# Designing a minibinder for a Streptomyces DUF6082 family protein

The target was a DUF6082 family protein from Streptomyces, possibly a single domain of it.

Target sequence: MSANPDLAKLWTPEDMDVEEYRQLLNANQLICTLSLRDRLGLVRDGQLPFFASVVMNSDVCRRYWARFGELRAQEAEGDERAEHFTDALNRAAHAHSHEPSDAA

Starting binder: MRRKRSEEELREREREAEEELRRSKRFYKYGLAYLRRRADRISAEEFRELVEEMRENFSKYREEYEELLRALA

In silico complex, binder last:
Amino acid sequence: MSANPDLAKLWTPEDMDVEEYRQLLNANQLICTLSLRDRLGLVRDGQLPFFASVVMNSDVCRRYWARFGELRAQEAEGDERAEHFTDALNRAAHAHSHEPSDAA
Amino acid sequence: MRRKRSEEELREREREAEEELRRSKRFYKYGLAYLRRRADRISAEEFRELVEEMRENFSKYREEYEELLRALA
């Protein structure tokens, strides 16, 4: 019951339609699961960049991160493990957006 | 039985897992507020389907959470 009203608005964007929200539910679960594995020590440091890259190969996960990545990074402030995790995802999202495509 | 991790390390990992579970619940917790704001834009059947999909998605995450905690024991 003690939800922060400002956080509620950030997690429920006014411009998001219902179909996009449905897709982002799946991305949230995937990213939260990876974060959990990282916090539990089940992801070696060298493996986190690789798994983050796999996540960001998903368009749905990239759209999730575009909308909520900054919010997750703000929530991670002061939590070194969470900061390390969000940094890895930020790097993977950035690398994907700058990766040249020769598909044409 | 053979201990894979110290009791102190296990308790620390459990606290980290609980923190992550709490963090992940925000998306699902606020999802009901989102759906209420959209209730006049969707049918009652569509609203019910989304609520069930949201519950199933969180349930899958909780199953993974519990499985991973057992792996630490």

All structures and changes in binding described here were computed, and none was measured.

## The charged patch and the central pocket

Round 1 made R23T in the binder's first helix, where the arginine formed salt bridges with target E75 and D79 and lay near target R39. Predicted binding was reduced. The variant could not be placed reliably on the target, perhaps because a short, neutral threonine cannot reach or pair with those acids.

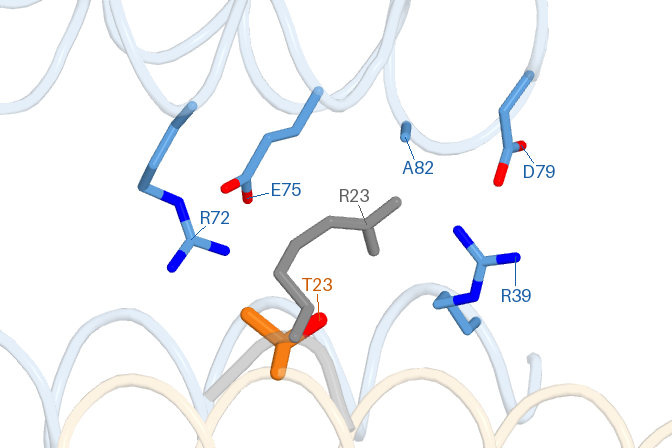
R23T with target R39, R72, E75, D79 and A82; in the close-ups the old side chain is gray, the new one orange and the target blue. Dashes in these pictures mark polar contacts in a single prediction; the description keeps to bonds found in a majority of the models.

Round 2 tried E20M. Binder E20 hydrogen-bonded to target S35, lay against L36 and R39, and paired with R72. The predicted effect was negative, and the binding geometry became uncertain. Methionine keeps a long side chain but has no carboxylate, which this polar, basic spot probably needed.

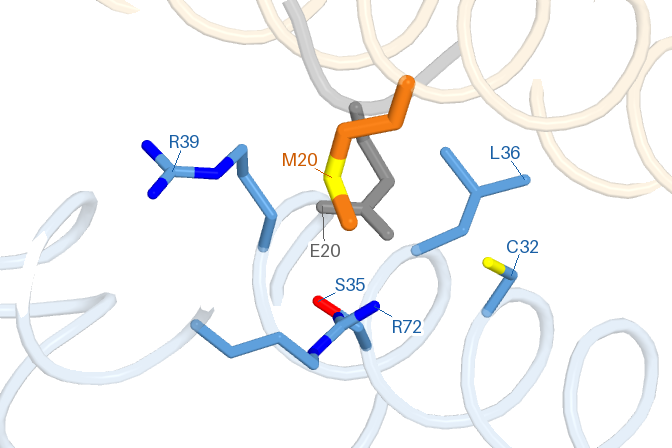
E20M with target C32, S35, L36, R39 and R72.

Round 3 combined R26V, Y28F and E64D. Binder R26 paired with target E75, Y28 rested on target L25, and E64, in the second helix, touched target T33 and paired with R37. The modelled interaction got weaker, with no dependable arrangement of the complex. Removing one salt bridge and shortening the acid in another may have contributed, but the substitutions were not separated.

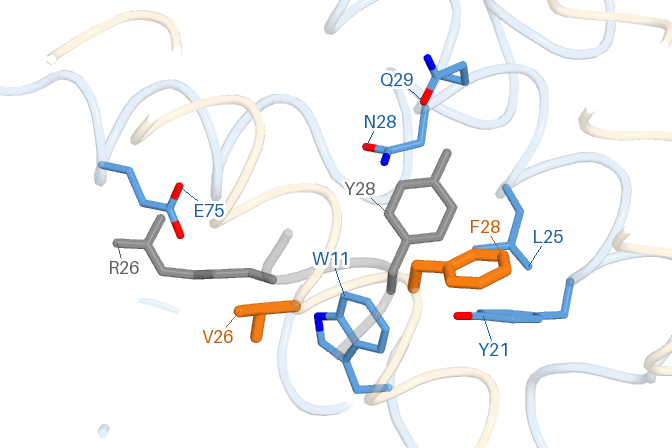
Y28F and R26V with target W11, Y21, L25, N28, Q29 and E75.

In round 4, F27G removed a binder ring from a pocket lined by target W11, Y21, L24, L25, N28, Y64 and F68. Predicted binding was essentially unchanged, and the parent was kept. Glycine only grazed the pocket, while binder R23 and R26 gained contacts with target R72 and L7, respectively. The contacts do not really explain why so large a deletion was tolerated.

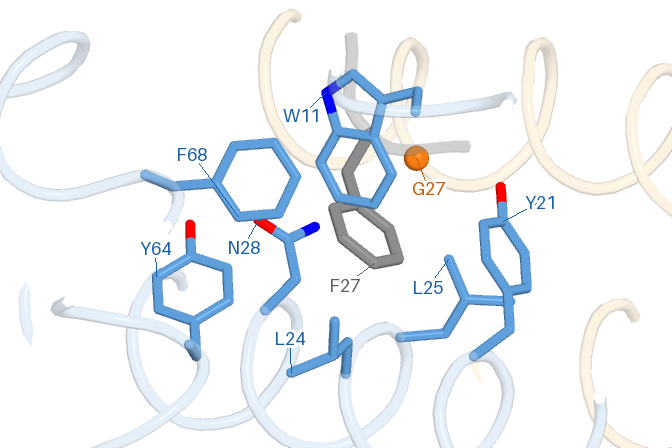
F27G with target W11, Y21, L24, L25, N28, Y64 and F68.

Round 5 brought together R13K, E16R and R23L. Binder R13 touched target L40 and hydrogen-bonded to the R39 backbone, E16 paired with target R39 and R81, and R23 with E75 and D79. The predicted effect was strongly negative, and no trustworthy complex emerged. A positive charge facing target arginines, together with the loss of R23, is a plausible cause, though the individual shares are unknown.

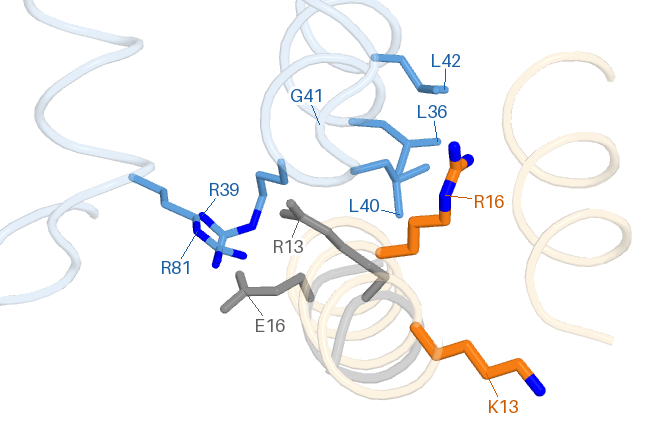
R13K and E16R, laid onto the parent's pose, with target L36, R39, L40, G41, L42 and R81.

Round 6 paired R5L, at a binder position with no lasting target contact, with E16W, replacing the partner of target R39 and R81. The predicted effect was about neutral, so the parent stayed. L5 remained clear of the target, and W16 lay against R39 without the salt bridges. Those bridges therefore seemed dispensable, at least with a large neutral ring in their place.

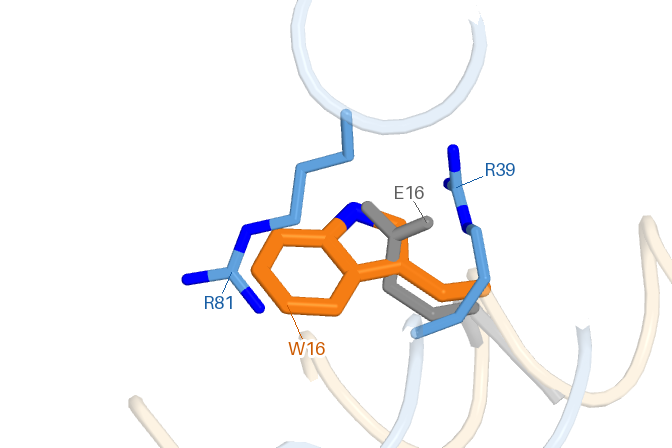
E16W with target R39 and R81.

## Around target W11, M16 and C32

Round 7 introduced Y28W, Y30R and E46L. Binder Y28 touched target L25, Y30 lay against target A8, W11 and T12, and E46 had no persistent partner. Predicted binding was improved, and this design became the parent. W28 reached target Q29 and C32, R30 met L71, and L46 covered V18, while binder F27 shifted away from W11 and Y21. Added nonpolar contact may have helped, but no substitution can take the credit alone.

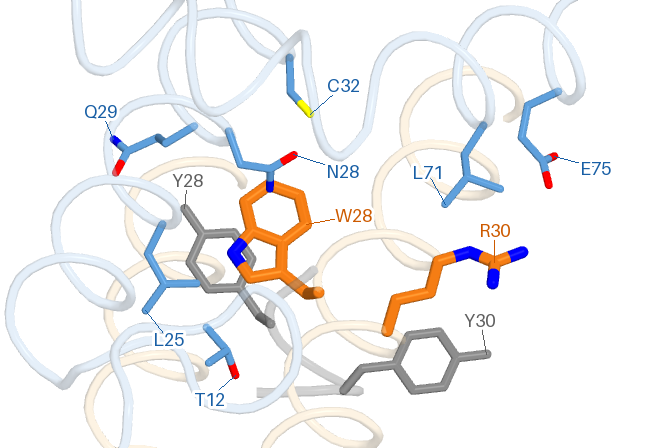
Y30R and Y28W with target T12, L25, N28, Q29, C32, L71 and E75.

Round 8 made Y34W, S43F and K60R. Binder Y34 now lay against target P13 and M16 and hydrogen-bonded to their backbone; S43, in the loop, had no regular contact, and K60 just brushed target Q29. The modelled interaction got much weaker, and the binder's position was unresolved. Tryptophan's extra bulk and lack of a hydroxyl may have suited the site poorly, although the other substitutions could also be responsible.

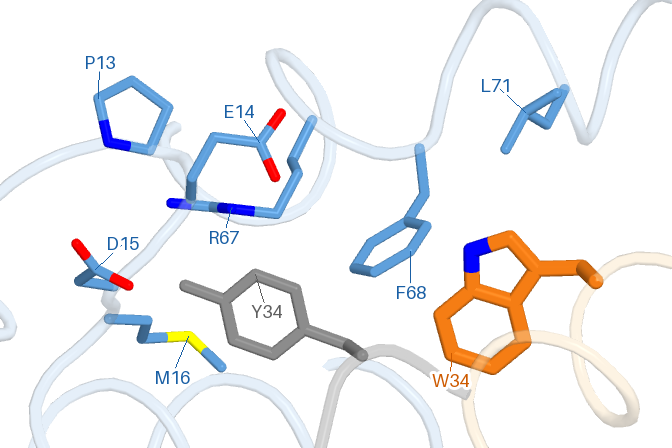
Y34W, laid onto the parent's pose, with target P13, E14, D15, M16, R67, F68 and L71.

Round 9 tested S24F, at a small binder residue touching target C32. The substitution was expected to enhance affinity greatly and was carried forward. F24 covered both Q29 and C32, binder F27 regained target W11, and binder W28 gave up Q29. The ring probably filled space that serine had left open, burying more of the target helix.

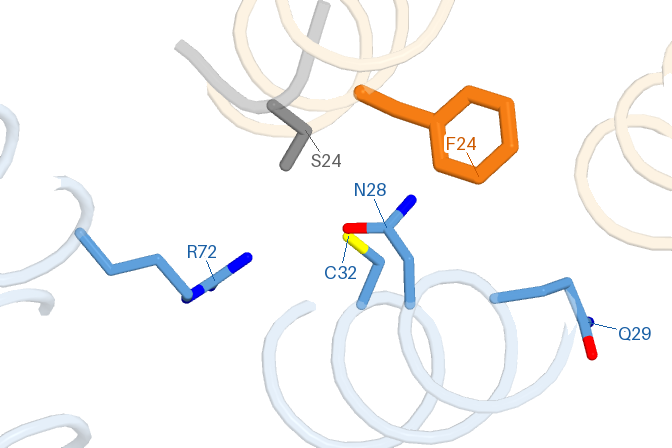
S24F with target N28, Q29, C32 and R72.

In round 10, Y61F removed the hydroxyl from a second-helix ring that also touched target C32. Predicted binding was reduced. F61 kept that contact and added L36, and the tyrosine had shown no hydrogen bond to the target, so the contacts leave this result unexplained.

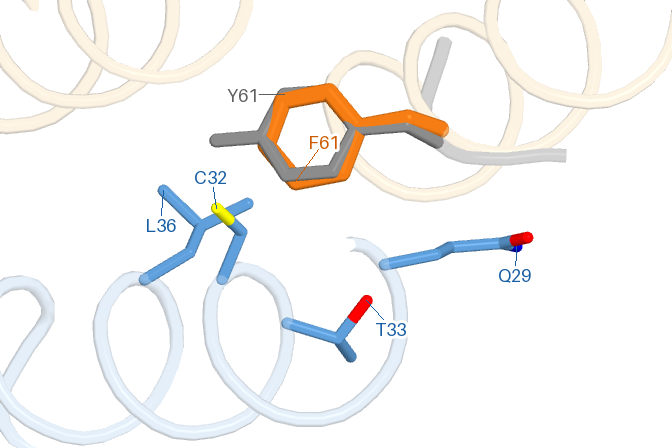
Y61F with target Q29, C32, T33 and L36.

## The flanks and the aromatic sites

Round 11 combined E19K and L35T. Binder E19 made only glancing contact with target R39, and L35 rested on target Y21. The modelled interaction got stronger, and both substitutions entered the parent. K19 lay along R39 despite their like charges, T35 scarcely reached Y21, and binder I42 lost target V18. These changes offer no clear reason for the gain, and neither substitution was tested alone.

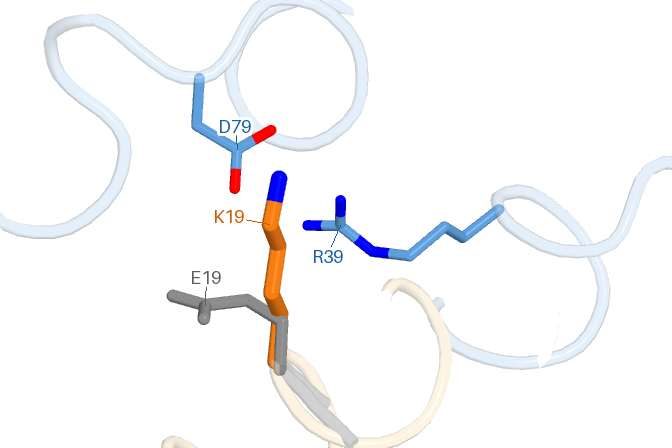
E19K with target R39 and D79.

Round 12 made F27Q, where the binder ring now sat among target W11, L25, N28, Y64 and F68. This was expected to reduce affinity sharply. Q27 hydrogen-bonded to W11 and touched N28 but lost L25, Y64 and F68. Since glycine had been tolerated earlier, lost packing is an incomplete explanation: a polar amide may be costly in this largely nonpolar pocket, or the newer parent may have depended more on the ring.

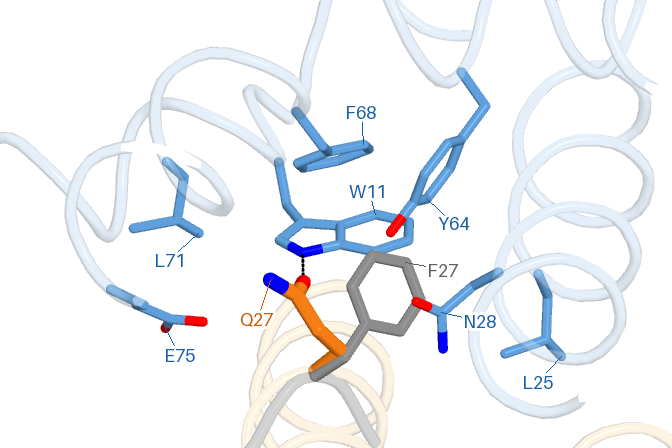
F27Q with target W11, L25, N28, Y64, F68, L71 and E75.

Round 13 tried E64L, at the binder glutamate that touched target T33 and paired with R37. The predicted effect was negative. Leucine kept the T33 contact but could not form the salt bridge. Together with E64D in round 3, this suggested that both charge and reach mattered, though only the leucine was tested in isolation.

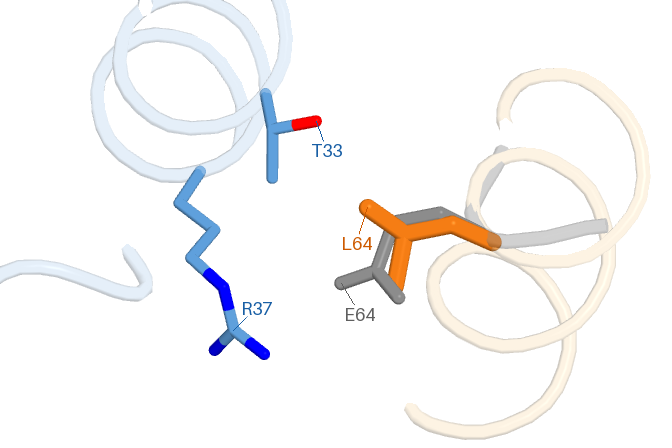
E64L with target T33 and R37.

Round 14 tested Y34F. The binder tyrosine lay against target W11, M16 and Y21 and hydrogen-bonded to the backbone of M16 and D17. The modelled interaction got weaker. F34 retained M16 and Y21 but lost W11 and the hydrogen bonds, and binder R30 lost a salt bridge it had acquired with target E75. The hydroxyl probably held the ring against the target loop, which would also fit round 8.

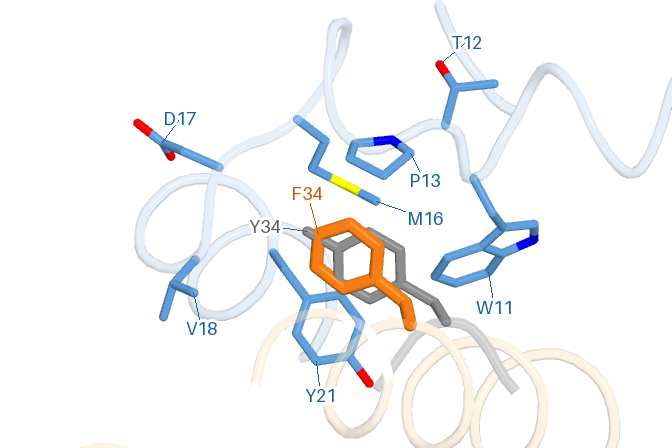
Y34F with target W11, T12, P13, M16, D17, V18 and Y21.

## The second helix against target Y21 and R22

Round 15 made L50T and A73E. Binder L50 rested on target Y21 and R22, while the C-terminal A73 had no stable contact. Predicted binding was reduced. T50 touched V18 and R22 but no longer Y21, and E73 found no partner. A smaller, more polar residue at position 50 may have covered this surface less well.

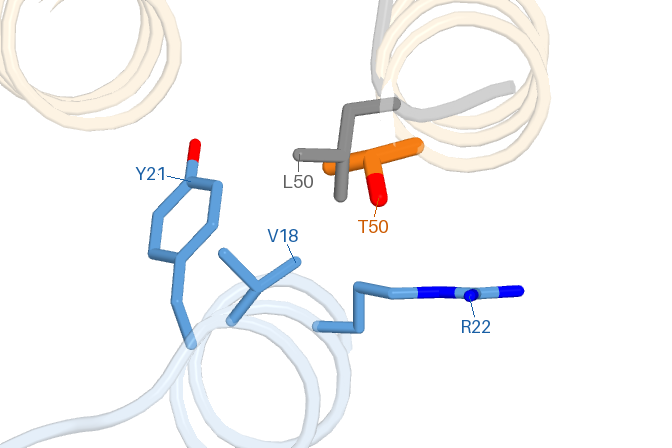
L50T with target V18, Y21 and R22.

Round 16 paired L50T, again replacing the leucine on target Y21 and R22, with E53Q, at a binder glutamate salt-bridged to R22. The pair was expected to reduce affinity. T50 touched V18, Y21 and R22, while Q53 exchanged the salt bridge for hydrogen bonds to R22 and met L25. Binder F27 and N57 each lost an interaction with L25. Threonine was common to both rounds and is the likeliest cause, perhaps through poorer burial even with Y21 in reach, but it was never isolated.

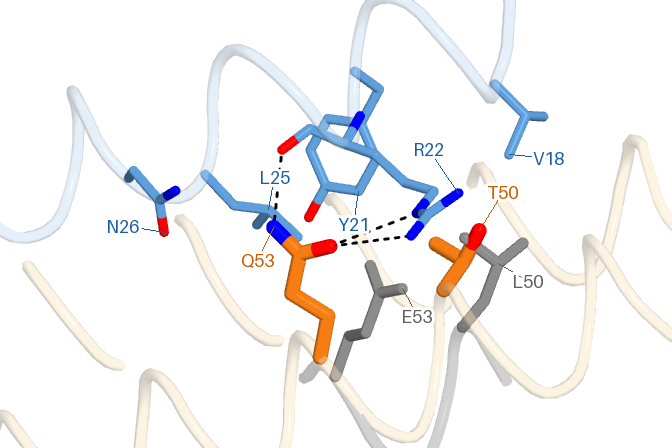
L50T and E53Q with target V18, Y21, R22, L25 and N26.

## What the target wants

The best design came from round 11 and carried E19K, S24F, Y28W, Y30R, L35T and E46L. Its predicted binding was greatly improved over the start, with a confidently modelled interface.

Best binder: MRRKRSEEELREREREAEKELRRFKRFWKRGLAYTRRRADRISAELFRELVEEMRENFSKYREEYEELLRALA

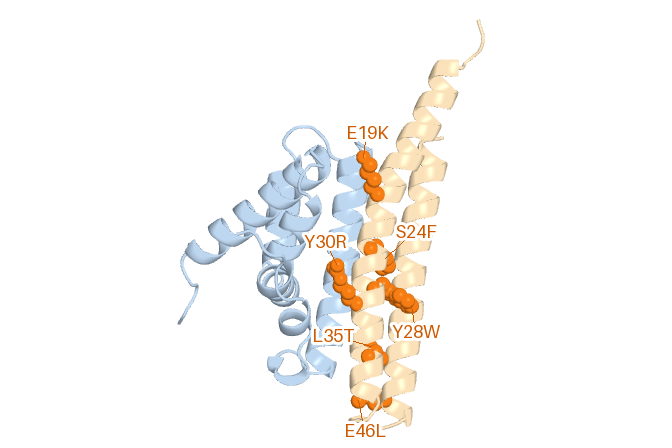
The whole final complex, with the target pale blue, the binder pale orange and the side chains that differ from the start as orange spheres.

The predictions favor an aromatic center on the binder: F24 over target Q29 and C32, which gave the clearest single gain, F27 in the pocket of target W11, L25, Y64 and F68, and Y34 with its hydroxyl available to the target backbone at M16 and D17. They also prefer tyrosine at binder position 61 and, less certainly, leucine at 50, against target Y21 and R22.

Around this center, they favor binder E20 beside target S35 and R39, E64 opposite target R37, and R23 near the acidic patch at target E75, although R23's own salt bridges did not persist in the best design. W28, R30 and L46 are supported only as a group, as are K19 and T35.

The predictions argue against glutamine at binder position 27, removing the hydroxyl at 34 or 61, and neutral replacements at 20, 23 or 64. Position 16 appears to tolerate a neutral ring, but a positive charge there, facing target R39, remains suspect.